Designing a nanobody against a ribonuclease P protein

How does a binder grip a surface where greasy side chains lie beside polar backbone? Covering the hydrocarbon is favorable, but every polar group that loses its water needs a new partner. That was the problem at this site on the ribonuclease P protein component from Actinomycetota. All structures and binding outcomes here were computed, and none was measured.

The target sequence: MLAAPSRLRQSADFQQTVRQGVRAGRPHLVVHLLFRQVEEPARIGFTVGAQVGGSVTRHRVTRQLRALSQPLLRTLPAGTNVVVRALPNAATVGFQTLAAELPEALSSALRKAQR

The starting nanobody, numbered sequentially along its chain: EVQLVESGGGLVQPGGSLRLSCAASGFLIKDIVAIGWVRRAPGKGEELVARLYVAFDFTSYADSVKGRFTISADISKNTAYLQMNSLRVEDTAVYYCAKSDRSPSIRSLNFDYWGQGTLVTVSS

This is the structural model for those sequences.
């Protein structure tokens, strides 16, 4: 479980990350990433929309993404805001597929954001 | 005992190249959050030259060295490197290897441990 300070919960910060951050996609998820100029822990938010499935399915995908994000969060640069968006087909794959895609998307987004 | 031992410094002409090494002992580079290079010119403050965030193989550089310097690590040798190309007189400094177990921002000088440093002199 992500601790409350590590979750990206404020609407303005979420919108800023999506609108102003860089984007990196994998077959089943997309990350948006933005560097803030602060010495605060990285924060991660999630979007799992109705096109992924019903409520039970969306909760399962969200829990999978949160669990995968926990060990990665401490290794992201301080001041990084991330939004992870599940693509419609995210529920059709296993946990191991998402586990491979999330770090790859984050690495790609980090390289883009530094450019 | 945690140690970072820098080597590879020396005298080089402008336009030349050097590779600095940072041998780590007492820990594995694969297990830390970040390793970096900081330089201190005589009579000047510290400048973060380069940092590697190990888990993502993500690197950041000072604007003054972008395109000329490259940080890397060899996990099997437990050693980090700084490849310095197209050296300039203003690159003259003592270069320190440093590590972080907490995730710093890309511009932070906060490191948990520093090496002893190696002198690089760029002069005609």
């Amino acid at each position: 479980m992500l601790a409350a300070p590590s979750r990206l919960r404020q609407s303005a910060d979420f919108q800023q990350t999506v609108r102003q951050g860089v984007r990196a996609g994998r077959p089943h998820l997309v990350v948006h990433l933005l560097f803030r100029q602060v010495e605060e822990p990285a924060r991660i938010g999630f979007t799992v929309g109705a096109q992924v499935g019903g409520s039970v399915t969306r909760h399962r995908v969200t829990r999978q993404l949160r669990a995968l994000s926990q060990p990665l969060l401490r290794t992201l640069p301080a001041g990084t805001n991330v939004v992870v968006r599940a693509l419609p087909n995210a529920a059709t794959v296993g946990f191991q597929t998402l586990a491979a895609e999330l770090p790859e998307a984050l690495s790609s987004a980090l390289r883009k954001a530094q450019r | 005992e945690v140690q970072l031992v820098e080597s590879g410094g020396g005298l080089v002409q402008p336009g030349g190249s050097l590779r600095l090494s940072c041998a780590a002992s007492g820990f594995l580079i694969k297990d830390i959050v970040a390793i970096g290079w900081v330089r201190r010119a005589p009579g000047k403050g510290e400048e973060l030259v380069a940092r590697l965030y190990v888990a993502f193989d993500f690197t950041s550089y000072a604007d003054s060295v972008k395109g000329r310097f490259t940080i890397s690590a060899d996990i099997s040798k437990n050693t980090a490197y700084l490849q310095m190309n197209s050296l300039r007189v203003e690159d003259t400094a003592v270069y320190y290897c440093a590590k972080s177990d907490r995730s710093p921002s890309i511009r932070s000088l906060n490191f948990d441990y520093w090496g002893q440093g190696t002198l690089v002199t760029v002069s005609s």

The binder's CDR2 lay against target helices bearing Leu72, Thr75, Leu106 and Leu110. Its CDR3 followed the target loop from Leu76 to Ala78 and reached Phe35 and Glu39. Each round mutated the best design so far, called the parent.

1. P104K replaced a CDR3 proline whose backbone hydrogen-bonded to that of target Ala78. The prediction was that, if P104K went ahead, the parent would remain the better binder. Lysine kept the bond, although binder Ser105 stopped resting against Ala78. Proline's rigidity may have helped shape the loop.

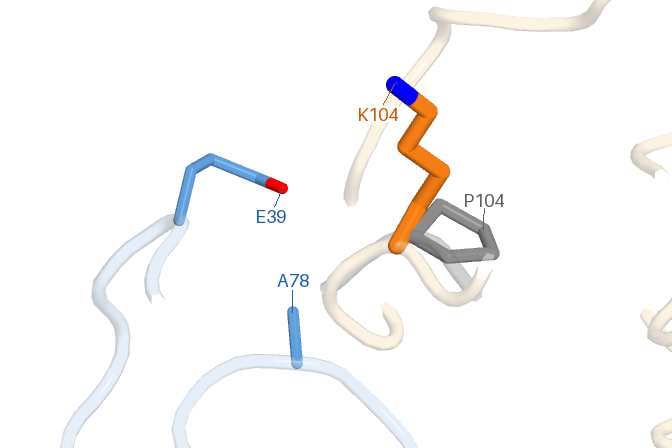
P104K near target Glu39 and Ala78, with the old side chain gray, the new one orange and target residues blue. Here and below, any dashes link polar atoms that lie close in one sampled model; the text goes by what most predictions agree on, which may be fewer bonds.

2. F56W enlarged a CDR2 ring nestled among target Leu72, Thr75, Leu76, Leu106, Ser107 and Leu110. The binder bearing F56W outperformed the parent in the model and took its place. Tryptophan kept those neighbors, reached target Pro103 and hydrogen-bonded to Thr75's side chain and backbone. Either the added nonpolar contact or the bonds could have helped.

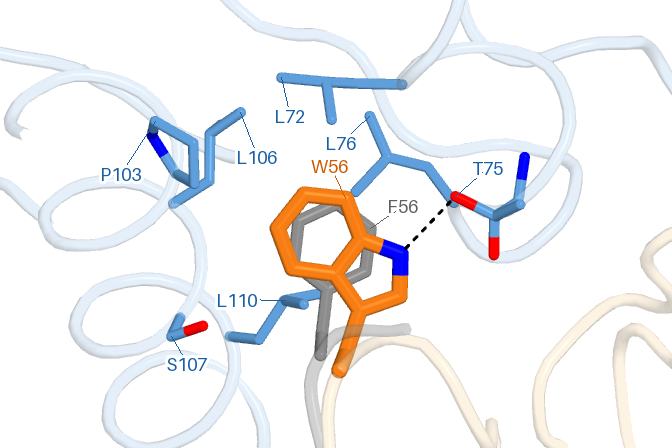
F56W among target Leu72, Thr75, Leu76, Pro103, Leu106, Ser107 and Leu110.

3. S103T added a methyl group to a CDR3 serine that touched target Thr75 and hydrogen-bonded to the backbone of Thr75 and Leu76. This variant was expected to bind far less tightly than the parent. Threonine touched both residues but kept only the Leu76 bond, suggesting that branching hindered the hydroxyl's placement.

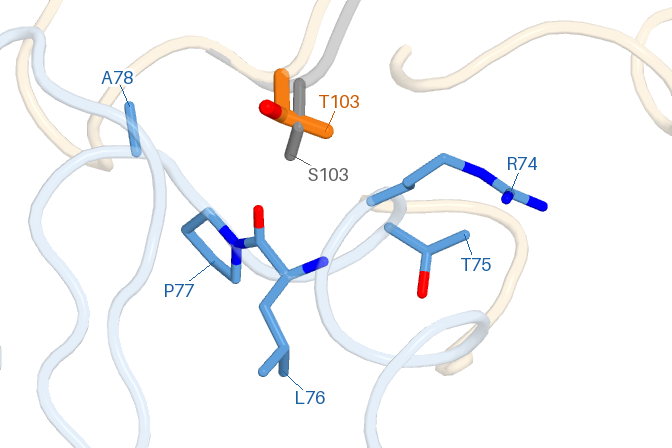
S103T beside target Arg74 through Ala78.

4. S103W put an indole in place of that same backbone-binding serine. For this variant, predicted binding deteriorated sharply. No reliable pose emerged, so there were no contacts to interpret, though a tight space would fit both substitutions.

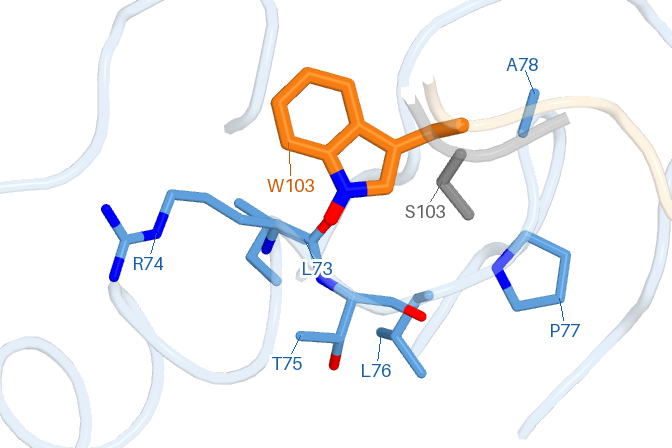
S103W beside target Leu73 through Ala78.

5. V33W enlarged a CDR1 valine that only grazed target Arg74 and Thr75. Were it adopted, the model indicated, the parent would be much the better binder. Tryptophan lay against both residues, but binder Phe58 lost contact with target Pro77. Bulk at the edge may have disturbed more valuable packing nearby.

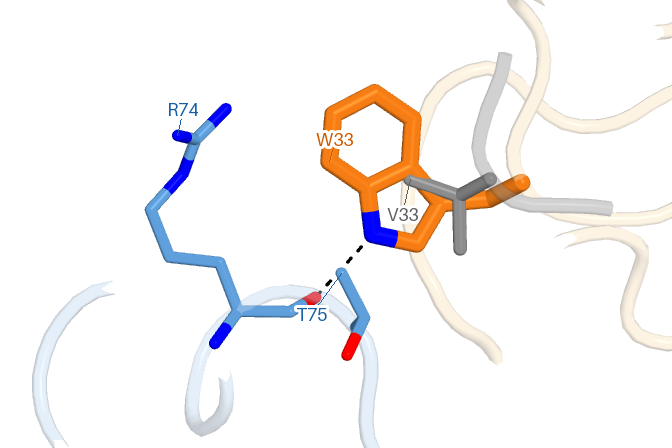
V33W beside target Arg74 and Thr75.

6. S105D put a charge on CDR3 where serine had hydrogen-bonded to target Glu39 and touched Ala78. The binder bearing it was predicted to perform like the parent, which was retained. Aspartate found no lasting partner, but the pose shifted, bringing binder Arg51 into a salt bridge with Glu39 and binder Tyr53 into a hydrogen bond with Ala78's backbone. These gains perhaps offset the losses.

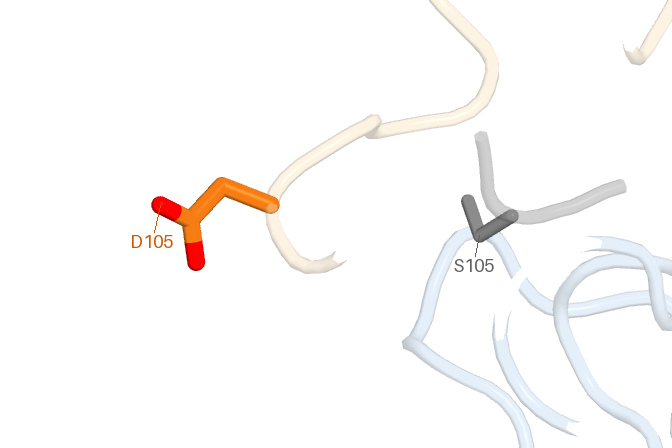
S105D, with the old binder laid onto the new pose and no target residue close enough to draw.

7. W56Y exchanged the tryptophan lodged among the target leucines, and bonded to Thr75, for a phenol. The variant was computed to bind far less tightly than the parent. Tyrosine hydrogen-bonded to target Thr75, to Leu72's backbone and, through its own backbone, to Ser107, but lost Pro103. Those bonds may not have repaid the cost of burying a hydroxyl among leucines.

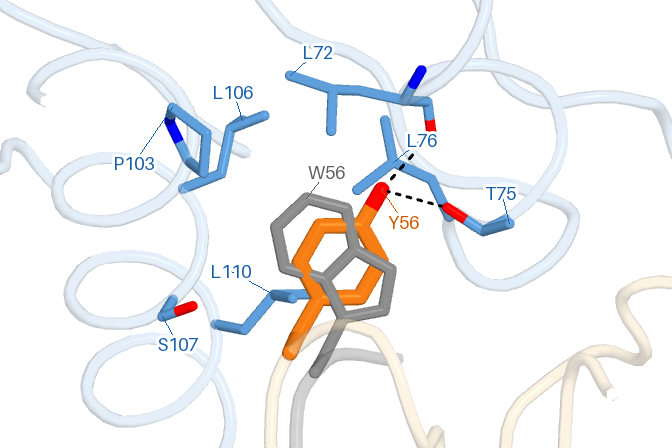
W56Y among target Leu72, Thr75, Leu76, Pro103, Leu106, Ser107 and Leu110.

8. N110Y replaced a CDR3 asparagine that just brushed target Glu39. Modelled binding improved, and this variant became the parent. The tyrosine made no persistent contact with the target, so the contacts did not explain the gain.

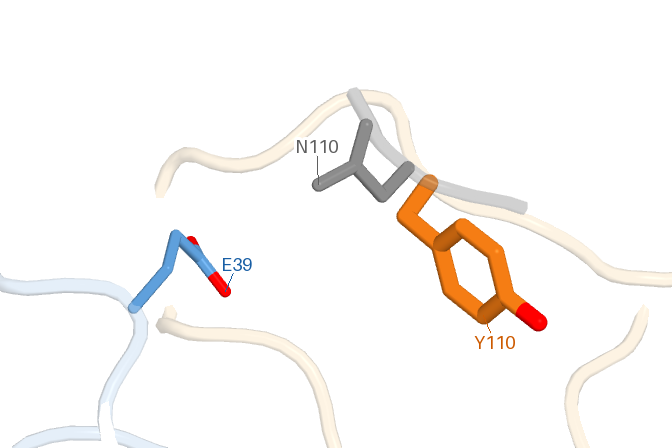
N110Y near target Glu39.

9. I106V trimmed a CDR3 isoleucine resting on target Phe35 and Pro77. If it went ahead, the variant was expected to match the parent, and it was not kept. Valine reached both partners, so the extra carbon seemed dispensable.

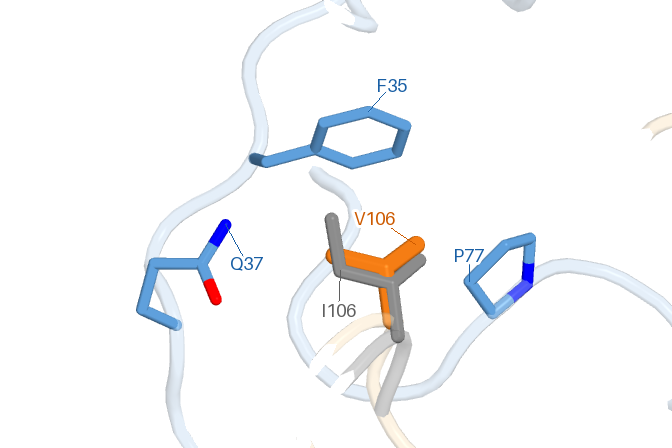
I106V beside target Phe35, Gln37 and Pro77.

10. Y110D substituted an acid for the binder's new tyrosine, which had no regular target partner. The binder bearing Y110D underperformed the parent in the prediction. Aspartate also lacked a partner, while elsewhere the Arg51 salt bridge appeared and binder Pro104 and Ser105 lost backbone hydrogen bonds to the target. This position may have acted indirectly, through the shape of CDR3.

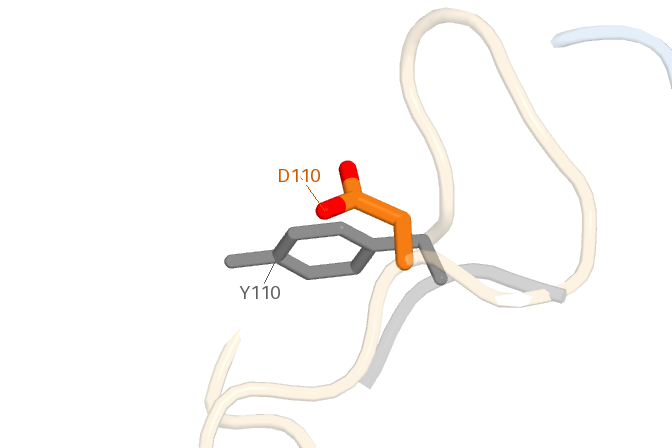
Y110D, with the old binder laid onto the new pose and no target residue near enough to show.

11. V33Y/Y53I changed both the valine skimming target Arg74 and Thr75 and a CDR2 tyrosine lying on Pro77. This variant was expected to bind less tightly than the parent. Ile53 still met Pro77, and Tyr33 hydrogen-bonded to the backbone of target Leu76 and Ala78. However, the pose moved, and binder Ser103 and Pro104 lost their bonds to that stretch. The trade was apparently poor, though neither mutation could be blamed alone.

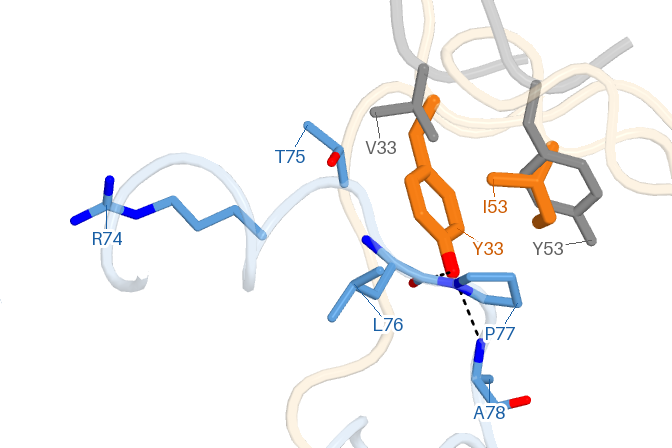
V33Y/Y53I beside target Arg74 through Ala78.

12. A55V enlarged a CDR2 alanine in contact with target Thr75. Predicted binding stayed about the same, and the parent was kept. Valine touched only that threonine, apparently finding little more to cover.

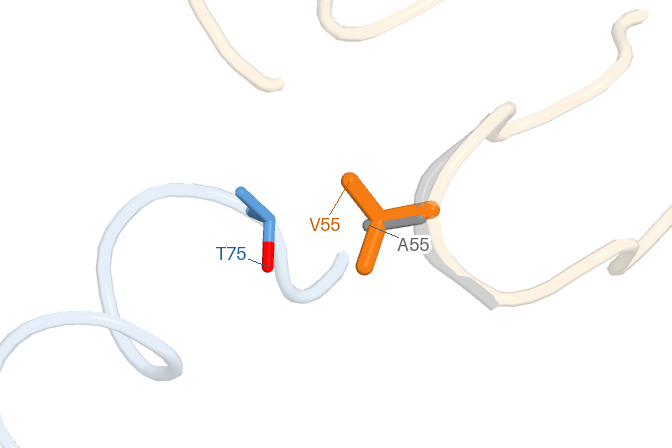
A55V beside target Thr75.

13. S108Y placed a ring in CDR3 where serine had made glancing contact with target Glu39. With this mutation, the model suggested, the parent would be matched, so it stayed. Tyrosine leaned on Glu39, and binder Ser103 gained a backbone bond to target Ala78. Covering a charged loop residue probably offered little reward.

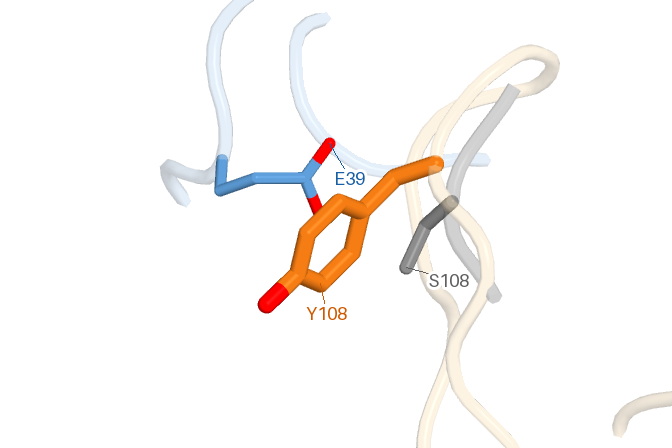
S108Y beside target Glu39.

14. V33E introduced an acid at the valine bordering target Arg74 and Thr75. The binder bearing it was computed to underperform the parent. Glutamate merely grazed Arg74, forming no salt bridge. The pose shifted and binder Ser103 lost its bonds to the backbone of Thr75 and Leu76, which may have outweighed gains elsewhere.

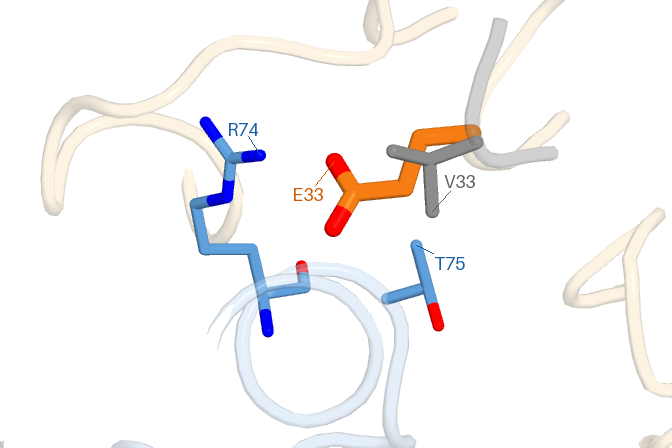
V33E beside target Arg74 and Thr75.

15. F58N put a small amide in place of a CDR2 ring spanning target Phe35, Pro77, Leu110 and Gln114. The variant was predicted to bind much less tightly than the parent. Asparagine kept Pro77 and hydrogen-bonded to Gln114, but let go of Phe35 and Leu110, and CDR3 lost hydrogen bonds as the pose moved. The ring had probably served as a hydrophobic anchor.

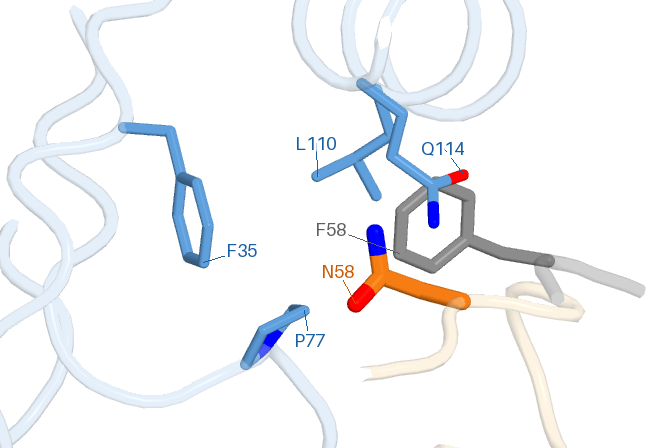
F58N among target Phe35, Pro77, Leu110 and Gln114.

16. F58R/T59I replaced that ring along with the adjacent threonine, whose backbone hydrogen-bonded to target Gln114. For this pair, modelled binding deteriorated greatly. Arginine reached target Phe35, Leu110 and Gln114 but not Pro77, while isoleucine lost the backbone bond. Charge on a nonpolar patch was a plausible cause, but the two effects were not separated.

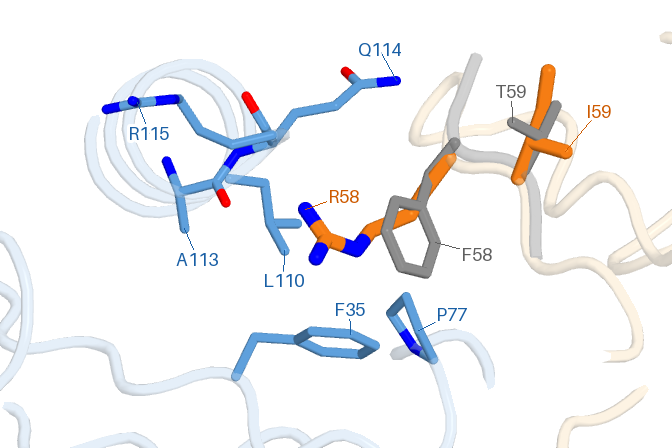
F58R/T59I near target Phe35, Pro77, Leu110 and Gln114, with the old binder laid onto the new pose.

17. A55V/W56L changed the alanine on target Thr75 and the tryptophan between the target helices. If both went ahead, the parent was predicted to be outperformed, and the pair was carried forward. Val55 stayed on Thr75. Leu56 gave up target Leu72 and Thr75 but retained Leu76, Pro103, Leu106 and Leu110, and its backbone hydrogen-bonded to Ser107. Since A55V alone had been neutral, the gain likely required leucine, perhaps through a better nonpolar fit, with or without valine's help.

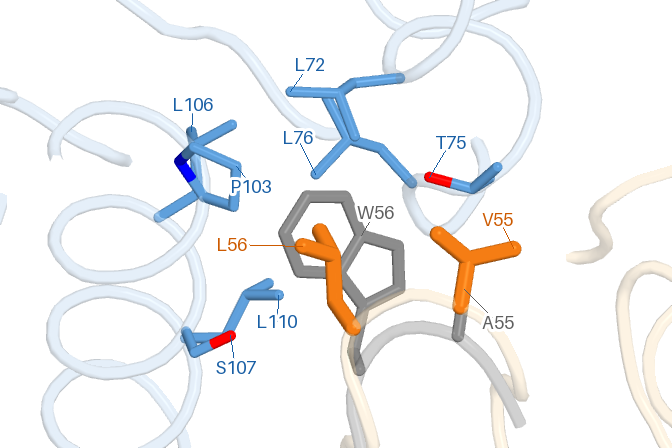
A55V/W56L among target Leu72, Thr75, Leu76, Pro103, Leu106, Ser107 and Leu110.

18. I106H put an imidazole where isoleucine had covered target Phe35 and Pro77. The binder bearing it underperformed the parent in the model. Histidine touched only Phe35. Given that valine had been tolerated, this patch seemed to prefer an aliphatic group reaching both residues.

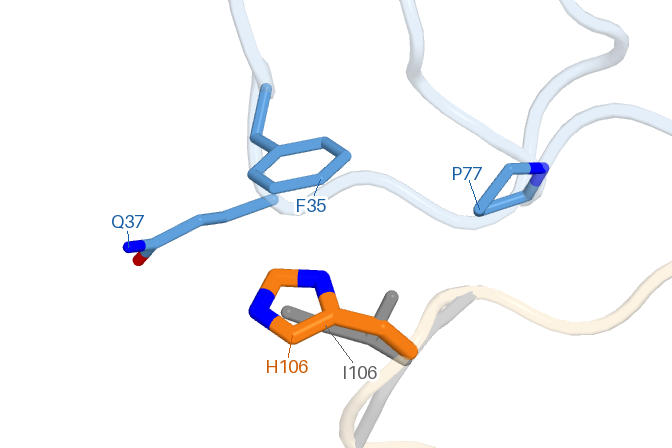
I106H beside target Phe35, Gln37 and Pro77.

The best design came from round 17 and carried A55V/F56L/N110Y relative to the start. It was predicted to bind far better than the starting nanobody, with a confidently modelled interface.

Its sequence: EVQLVESGGGLVQPGGSLRLSCAASGFLIKDIVAIGWVRRAPGKGEELVARLYVVLDFTSYADSVKGRFTISADISKNTAYLQMNSLRVEDTAVYYCAKSDRSPSIRSLYFDYWGQGTLVTVSS

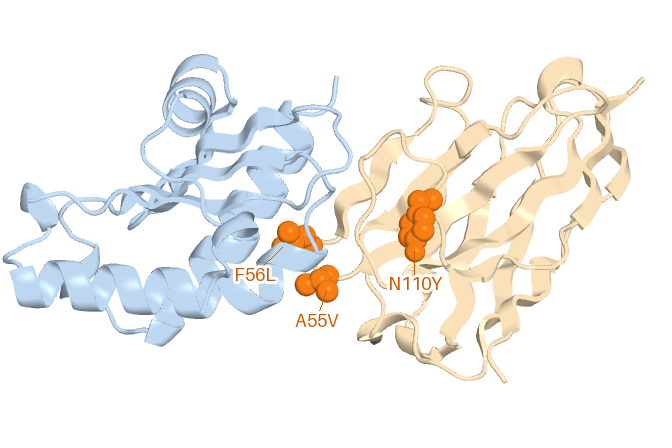
The final complex, with the target pale blue, the binder pale orange and side chains that differ from the start as orange spheres.

What, then, did this target want? The predictions favored nonpolar side chains at binder positions 56, 58 and 106. Between the target helices, Leu56 paired with Val55 did best, and tryptophan was the best of the rings tried. Over target Phe35 and Pro77, they favored phenylalanine at 58 and isoleucine or valine at 106. Along the target backbone from Thr75 to Ala78, they favored a small hydrogen-bonding serine at binder position 103, followed by proline. Binder Tyr110 was preferred for reasons the contacts left open, while positions 55, 105 and 108 tolerated the changes tried.

The predictions argued against tyrosine at 56, polar replacements at 58 or 106, extra bulk at 33 or 103, and acids at 33 or 110. Overall, they favored covering the hydrophobic patches while keeping CDR3 bonded to the target backbone, and new hydrogen bonds alone were a poor guide to improvement.